Designing a nanobody against an IS3 family transposase

The surface this nanobody covers is a helical stretch and an adjoining loop of an IS3 family transposase from Gammaproteobacteria. It is rich in glutamates, with aromatic side chains lying among them, and the binder reaches it with its CDR2 and CDR3 loops. Every structure here, and every statement about binding, comes from computation rather than experiment.

Target sequence: MGKIAENTLNREFTAQKPNQKWVTDVTEFKVGSEKVYLSPMIDLYNQEVISYEVRKSVALPLVTNMLRTATAKLKPNEKPIVHSDQGWQYQNTQYQKHLKEKGLQQSMSRKGNCLDNAVAENFFGILKSEMYHNETFIDANELIENIKEYIHYYNNERIKLKLKGLSPIQYRNQALAAA

Starting nanobody: QVQLQESGGGLVQAGGSLRLSCAASERSVSDYNMGWFRQGPGKEREFAAAITRYVGTTYYADSVKGRFTISRDNDKNTVYLQMNSLKPDDTAVYYCAADDAPTLTRRYEPSAYDYWGQGTQVTVSS

Folding the sequences together gives this model.
Amino acid sequence: MGKIAENTLNREFTAQKPNQKWVTDVTEFKVGSEKVYLSPMIDLYNQEVISYEVRKSVALPLVTNMLRTATAKLKPNEKPIVHSDQGWQYQNTQYQKHLKEKGLQQSMSRKGNCLDNAVAENFFGILKSEMYHNETFIDANELIENIKEYIHYYNNERIKLKLKGLSPIQYRNQALAAA
Amino acid sequence: QVQLQESGGGLVQAGGSLRLSCAASERSVSDYNMGWFRQGPGKEREFAAAITRYVGTTYYADSVKGRFTISRDNDKNTVYLQMNSLKPDDTAVYYCAADDAPTLTRRYEPSAYDYWGQGTQVTVSS
Repeated sequence: MGKIAENTLNREFTAQKPNQKWVTDVTEFKVGSEKVYLSPMIDLYNQEVISYEVRKSVALPLVTNMLRTATAKLKPNEKPIVHSDQGWQYQNTQYQKHLKEKGLQQSMSRKGNCLDNAVAENFFGILKSEMYHNETFIDANELIENIKEYIHYYNNERIKLKLKGLSPIQYRNQALAAA
Repeated sequence: QVQLQESGGGLVQAGGSLRLSCAASERSVSDYNMGWFRQGPGKEREFAAAITRYVGTTYYADSVKGRFTISRDNDKNTVYLQMNSLKPDDTAVYYCAADDAPTLTRRYEPSAYDYWGQGTQVTVSS
């Protein structure tokens, strides 16, 4: 297991450009006797889910596959700070080695401070209230496919007042055109 | 609103194949979860297949799984149902349906779909 990283976000949970500050967390879903885990990477610029992994297991690939996919999209000059809680998965040496190899700074919330990762918790709340609660799923595989469908909708079509009535991807595209 | 028109039905011998088409107009098929339903003689309309809006995940009724394939061609604005190894029990009017919800949680229920085609007859002879 690696070391706990310093909290370099220090309550600055906004970003002025894409790929400056990323946050990640894991949430659990129950379906019958099974469990499903979702591990997203969220860009603080527009609250876009830029990568995710969803599995029936909380094993290390849940976060390392997600991280690898997210960092593969970076241009050479993009070096986001990657923020999480102090979870065992983010202290894992394979996770931290990948960040180091990409030249990325790791940041962690202080122990017991739920406000430090509020963006991820807010995303989980929206996803669960809009897609998961009050619905019945046949099994874990059906839930997994619906999570994937929801995330596509969230990024591309779900408008947000905070983003001036645009979806996360629309907001990013508007900013790129204006630059 | 989307307008749906099925085609490709007809008479086929058992063991044969047909491909149904569902052409959309006024809107893109990529804006919808798309489904195929069928109604046999004296039976209620039942789910056959669906394809999800964003990811393109496919679902099939147990009675057709392995024999039917749903697909989507965004360039032609058309959804297809490839039906292989047809049986007399597959005889039905086949309907294309569309649902603009963000996810497809009730894919088996006709009431989950707001837009429907007129249907095309498929008859499978012994």

Residues are numbered sequentially along each chain, not by an antibody numbering scheme. Each round makes one replacement in the binder and compares the result with the parent sequence, meaning the best design so far.

1. What happens with G56K, which puts lysine in place of a CDR2 glycine that only grazes target E149? The result is a predicted loss, and the starting design remains the parent sequence. The lysine variant cannot be placed on the target with confidence. A positive charge might seem suited to this acidic surface, but the loop may need glycine's small size or backbone freedom.

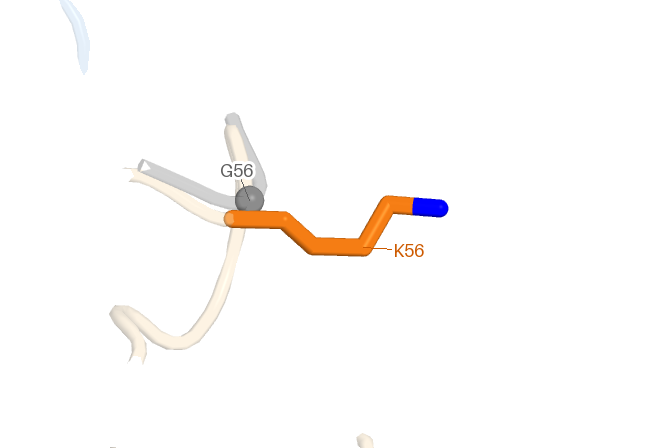
Close-up of G56K, with the old side chain gray and the new one orange; target residues are blue in these views, though none is near enough to be drawn here. Here and below, any dashes link polar atoms that lie close in one sampled model; some don't hold up in repeat predictions, and the text doesn't count them.

2. In CDR3, R107 forms a salt bridge with target E142, so how does R107Y fare? It brings a predicted gain and is carried forward. The tyrosine lies against both I138 and E142 of the target. Covering the nonpolar isoleucine with a ring is probably worth more than the charge pair, for which water competes.

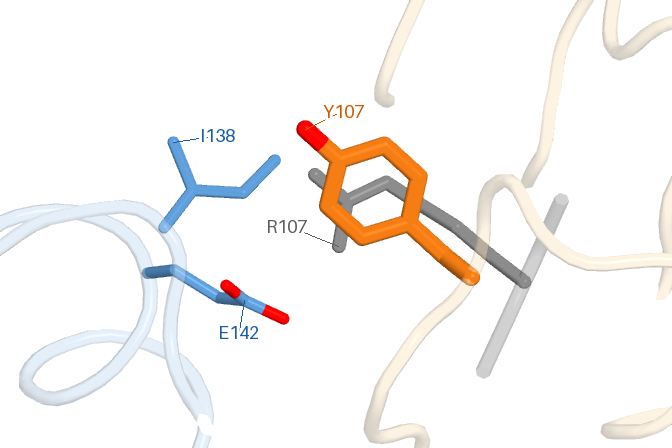
R107Y with target residues I138 and E142.

3. Y54 in CDR2 rests against target E149, H152, Y153 and E157, and its backbone hydrogen-bonds to E149. What does Y54I do? The predicted loss is large, and tyrosine stays. No reliable binding pose emerges for the variant. Isoleucine is hydrophobic, but it is shorter and branches near the backbone, so it probably cannot cover the helix as a flat ring does.

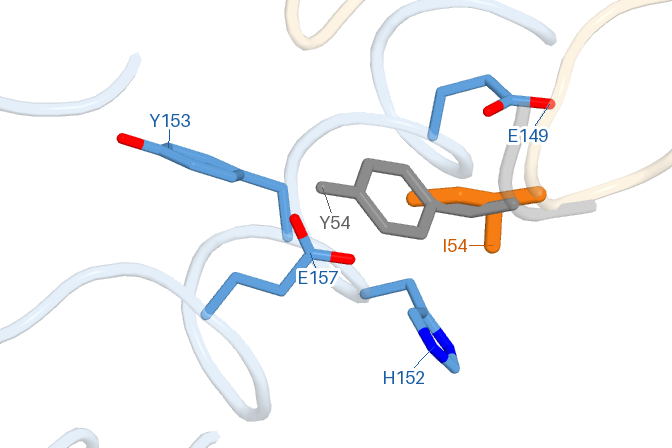
Y54I with target residues E149, H152, Y153 and E157.

4. What follows from T105P, at a CDR3 threonine that hydrogen-bonds to target E135 and touches both E135 and F137? A predicted gain follows, and proline joins the parent sequence. It stays against E135 without the hydrogen bond, while the backbone of neighboring binder R106 gains a hydrogen bond to target E142. Proline restricts the backbone and may hold the loop in a shape that suits the target.

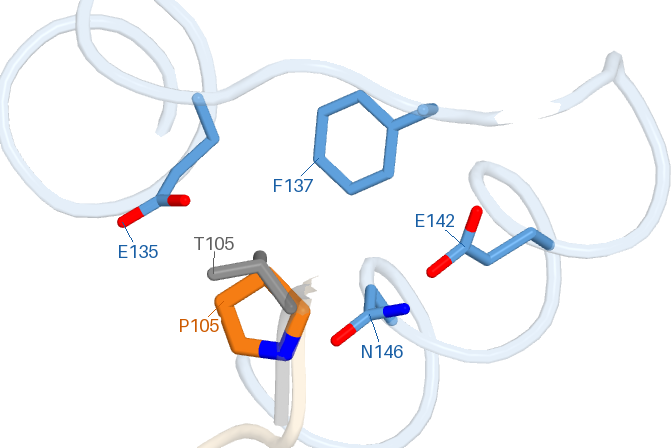
T105P with target residues E135, F137, E142 and N146.

5. How does Y54R compare with the tyrosine, which spans target E149, H152, Y153 and E157 and here also hydrogen-bonds to E157? It comes out as a predicted loss and is set aside. Arginine keeps the backbone bond to E149, touches E149, H152 and Y153, and forms salt bridges with E149 and E157. Those charge pairs apparently cannot make up for the fit of a rigid aromatic ring.

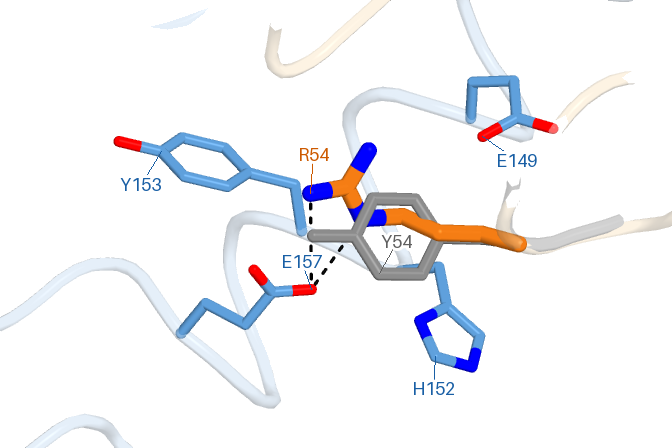
Y54R with target residues E149, H152, Y153 and E157.

6. V55 in CDR2 sits against target K148 and E149, with a backbone hydrogen bond to E149. What is the effect of V55L? The parent sequence takes on the leucine, with a predicted gain. The existing contacts survive, and the longer side chain also reaches target H152. The likely benefit is fuller coverage of the helix, where the carbon stems of lysine and glutamate offer some nonpolar surface.

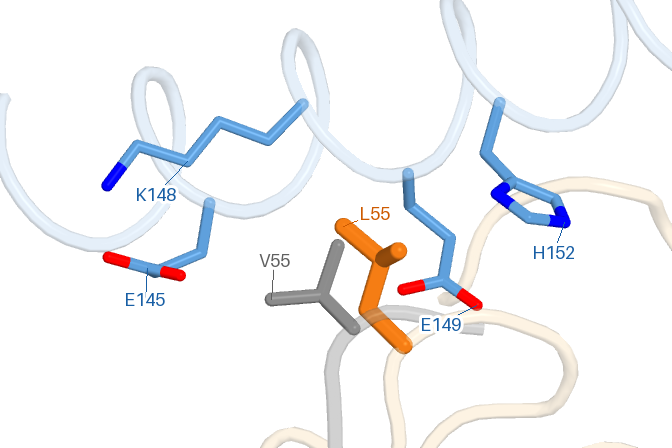
V55L with target residues E145, K148, E149 and H152.

7. What does T103I do to a CDR3 position that leans on target Y150? Predicted binding is about unchanged, so threonine stays. Isoleucine keeps the Y150 contact and adds target M131, N146 and E149. The wider reach brings no clear benefit, and the contacts alone do not say why.

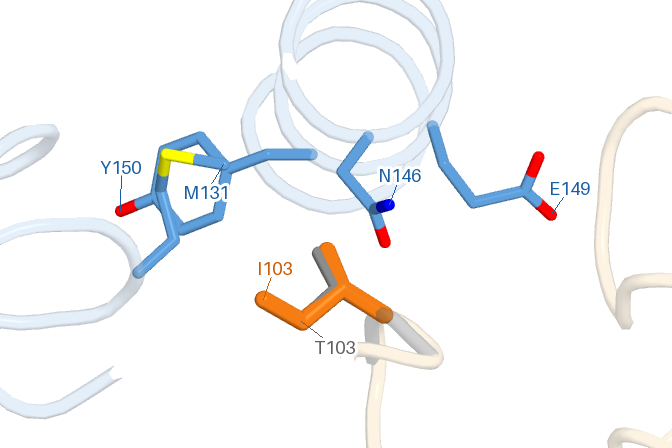
T103I with target residues M131, N146, E149 and Y150.

8. And T103V, which swaps a hydroxyl for a methyl group on that same threonine beside target Y150? This one is a predicted loss and is dropped. Valine touches target M131, E149 and Y150. Isoleucine also lacks the hydroxyl and is tolerated, so neither that missing group nor the contacts explain the result.

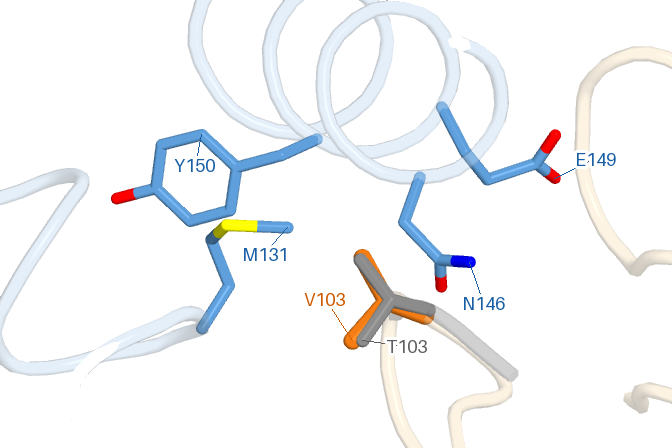
T103V with target residues M131, N146, E149 and Y150.

9. L104 in CDR3 meets the target through a backbone hydrogen bond to N146. How does L104W turn out? It causes a large predicted loss, and leucine is retained. The hydrogen bond disappears and tryptophan hardly reaches N146. Binder T103 picks up target M131, but binder R106 loses its backbone bond to E142 and binder Y108 comes away from I138. The bulky ring seems to disturb how the whole loop sits.

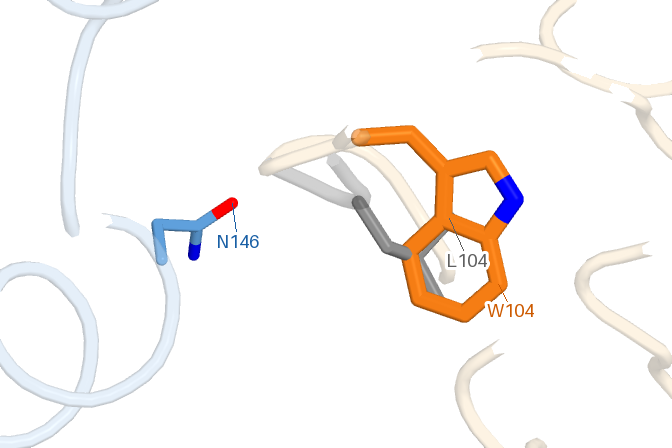
L104W with target residue N146.

10. What comes of Y54N, a small polar replacement for the ring lying across target E149, H152, Y153 and E157? The answer is a predicted loss, leaving the parent sequence as it is. Asparagine hydrogen-bonds to both the side chain and the backbone of E149 and touches H152, but it reaches neither Y153 nor E157. Binder R53 also loses its backbone bond to E149. Local hydrogen bonding appears to be a poor substitute for the ring's broad coverage.

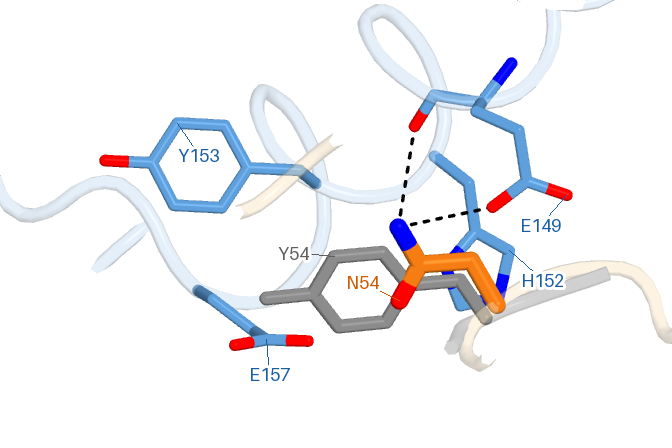
Y54N with target residues E149, H152, Y153 and E157.

11. In the parent sequence, P105 rests on target E135 and F137. What does P105K change? There is no clear predicted gain or loss, and proline is kept. Lysine forms a salt bridge with target E135, hydrogen-bonds to the backbone of E130 and touches M131, while leaving F137. Elsewhere, binder T52 loses its packing against E149, and the backbone bonds from binder L104 to N146 and from binder R106 to E142 disappear. The new interactions plausibly offset the lost ones.

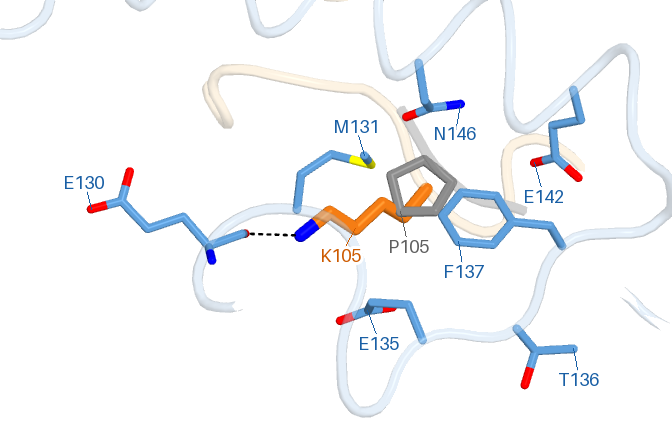
P105K with target residues E130, M131, E135, T136, F137, E142 and N146.

12. With Y107 lying against target I138 and E142, what happens when Y107R restores the original arginine? The reversal gives a predicted loss, so tyrosine remains. The salt bridge with E142 returns and binder T103 touches target M131, but this position no longer covers I138, and binder R106 loses its backbone bond to E142. As in round 2, the site seems to value ring packing above a charge pair.

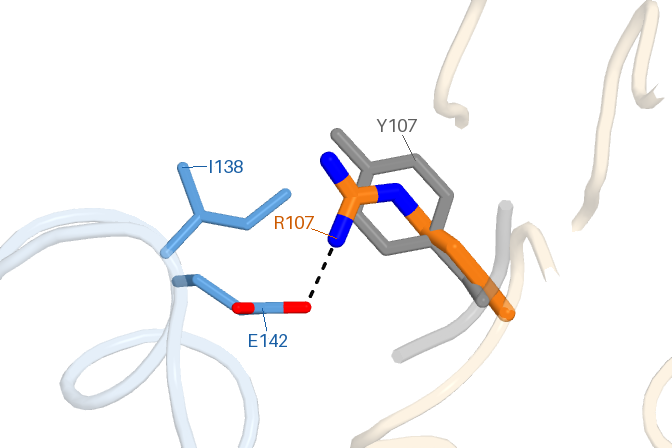
Y107R with target residues I138 and E142.

13. How does T103Y fare, placing a ring where threonine touches target Y150? The prediction is essentially level, and the replacement is not adopted. Tyrosine leaves Y150, contacts target M131, E135, N146 and E149, and hydrogen-bonds to E135 and the backbone of E130. There is evidently room in the model for a large side chain, but extra contacts here do not amount to better predicted binding.

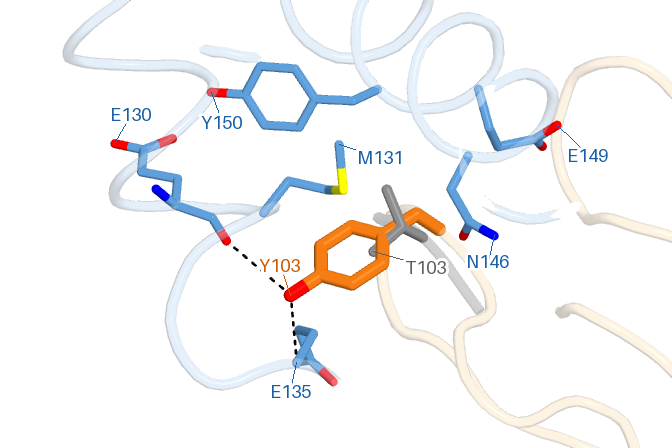
T103Y with target residues E130, M131, E135, N146, E149 and Y150.

14. R106 in CDR3 forms a salt bridge with target E135, lies against T136 and hydrogen-bonds through its backbone to E142. What is the result of R106L? A large predicted loss keeps arginine in place. Leucine only brushes T136 and E142. Binder T103 gains contact with target M131, while over in CDR2, binder R53 loses its salt bridge with E157. Removing the charge may both release the target's loop and shift the binder as a whole.

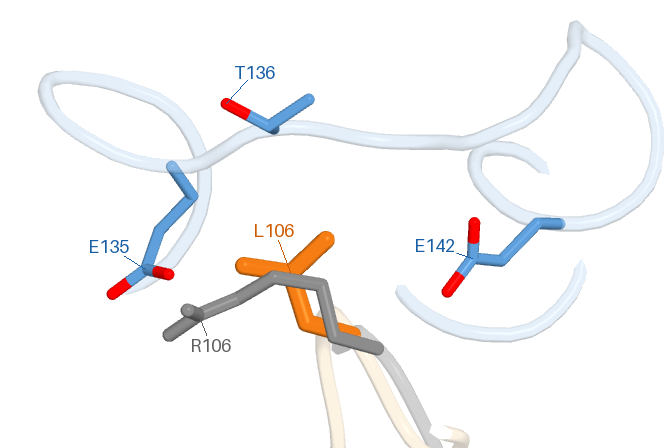
R106L with target residues E135, T136 and E142.

15. What about R106Y, which offers a ring and a hydroxyl where arginine engages target E135, T136 and E142? This too is a large predicted loss and is discarded. Tyrosine touches E135 and T136, hydrogen-bonds to the side chain and backbone of T136, and preserves the backbone bond to E142. Binder T103 again gains M131, but binder P105 leaves F137 and the salt bridge from binder R53 to E157 breaks. Both replacements at 106 give up the charge pair with E135, which suggests that it matters.

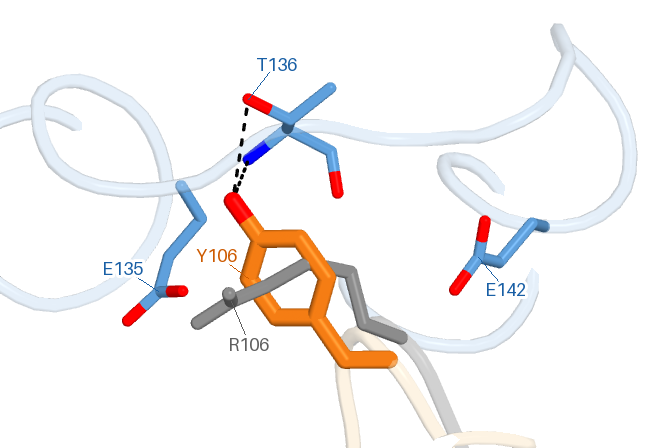
R106Y with target residues E135, T136 and E142.

16. D99 in CDR3 has no lasting contact with the target. What does D99S do? Predicted binding holds about steady, and aspartate stays. Serine makes no lasting contact either. Removing a negative charge could help against an acidic surface, but this one is probably too far from the interface to count.

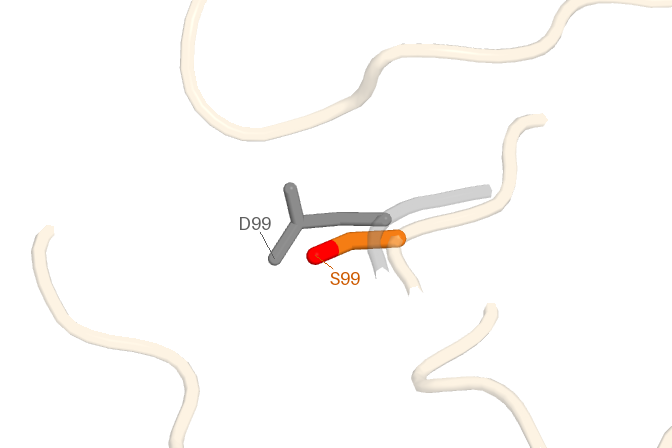
Close-up of D99S, with no target residue near enough to be drawn.

17. How does Y54K perform in place of the tyrosine that covers target E149, H152, Y153 and E157? It registers a predicted loss and is not kept. Lysine touches only H152, and the backbone bonds to E149 from both this position and binder R53 are gone. Like the other replacements at 54, it lacks an aromatic ring, the likeliest common reason that they fall short.

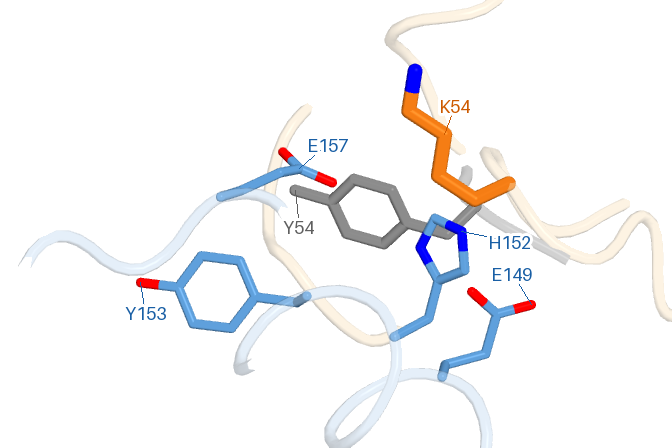
Y54K with target residues E149, H152, Y153 and E157.

The best design overall carries V55L, T105P and R107Y. Together they give a large predicted gain over the starting nanobody, although the modelled interface is only moderately confident.

Final nanobody: QVQLQESGGGLVQAGGSLRLSCAASERSVSDYNMGWFRQGPGKEREFAAAITRYLGTTYYADSVKGRFTISRDNDKNTVYLQMNSLKPDDTAVYYCAADDAPTLPRYYEPSAYDYWGQGTQVTVSS

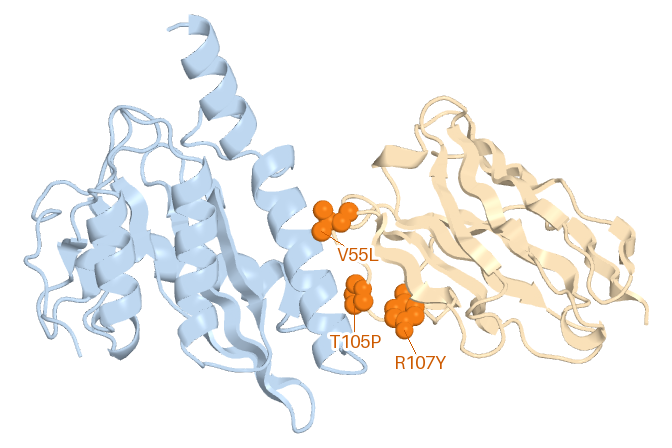
The whole final complex, with the target pale blue, the binder pale orange and the side chains that differ from the start as orange spheres.

Along the target's helical face, the predictions favor close packing by CDR2. Binder position 54 does best with tyrosine lying across E149, H152, Y153 and E157, and position 55 with a leucine long enough to reach H152. Target E149 is the hub, hydrogen-bonding to binder T52 and to the backbones of residues 53 to 55, while binder R53 pairs with E157. Glycine is preferred to lysine at 56.

In CDR3, the predictions favor leucine at 104 with its backbone bonded to target N146, proline at 105 against E135 and F137, arginine at 106 paired with E135, and tyrosine at 107 covering I138 and E142. Lysine does about as well as proline at 105. Threonine suffices at 103, where isoleucine and tyrosine add no clear benefit and valine brings a predicted loss.

The changes to avoid, by these predictions, are removing the ring at 54, putting tryptophan at 104 and removing the charge at 106. Although the target surface is acidic, positive charge is not favored everywhere: arginine suits 106, while tyrosine outperforms it at both 54 and 107.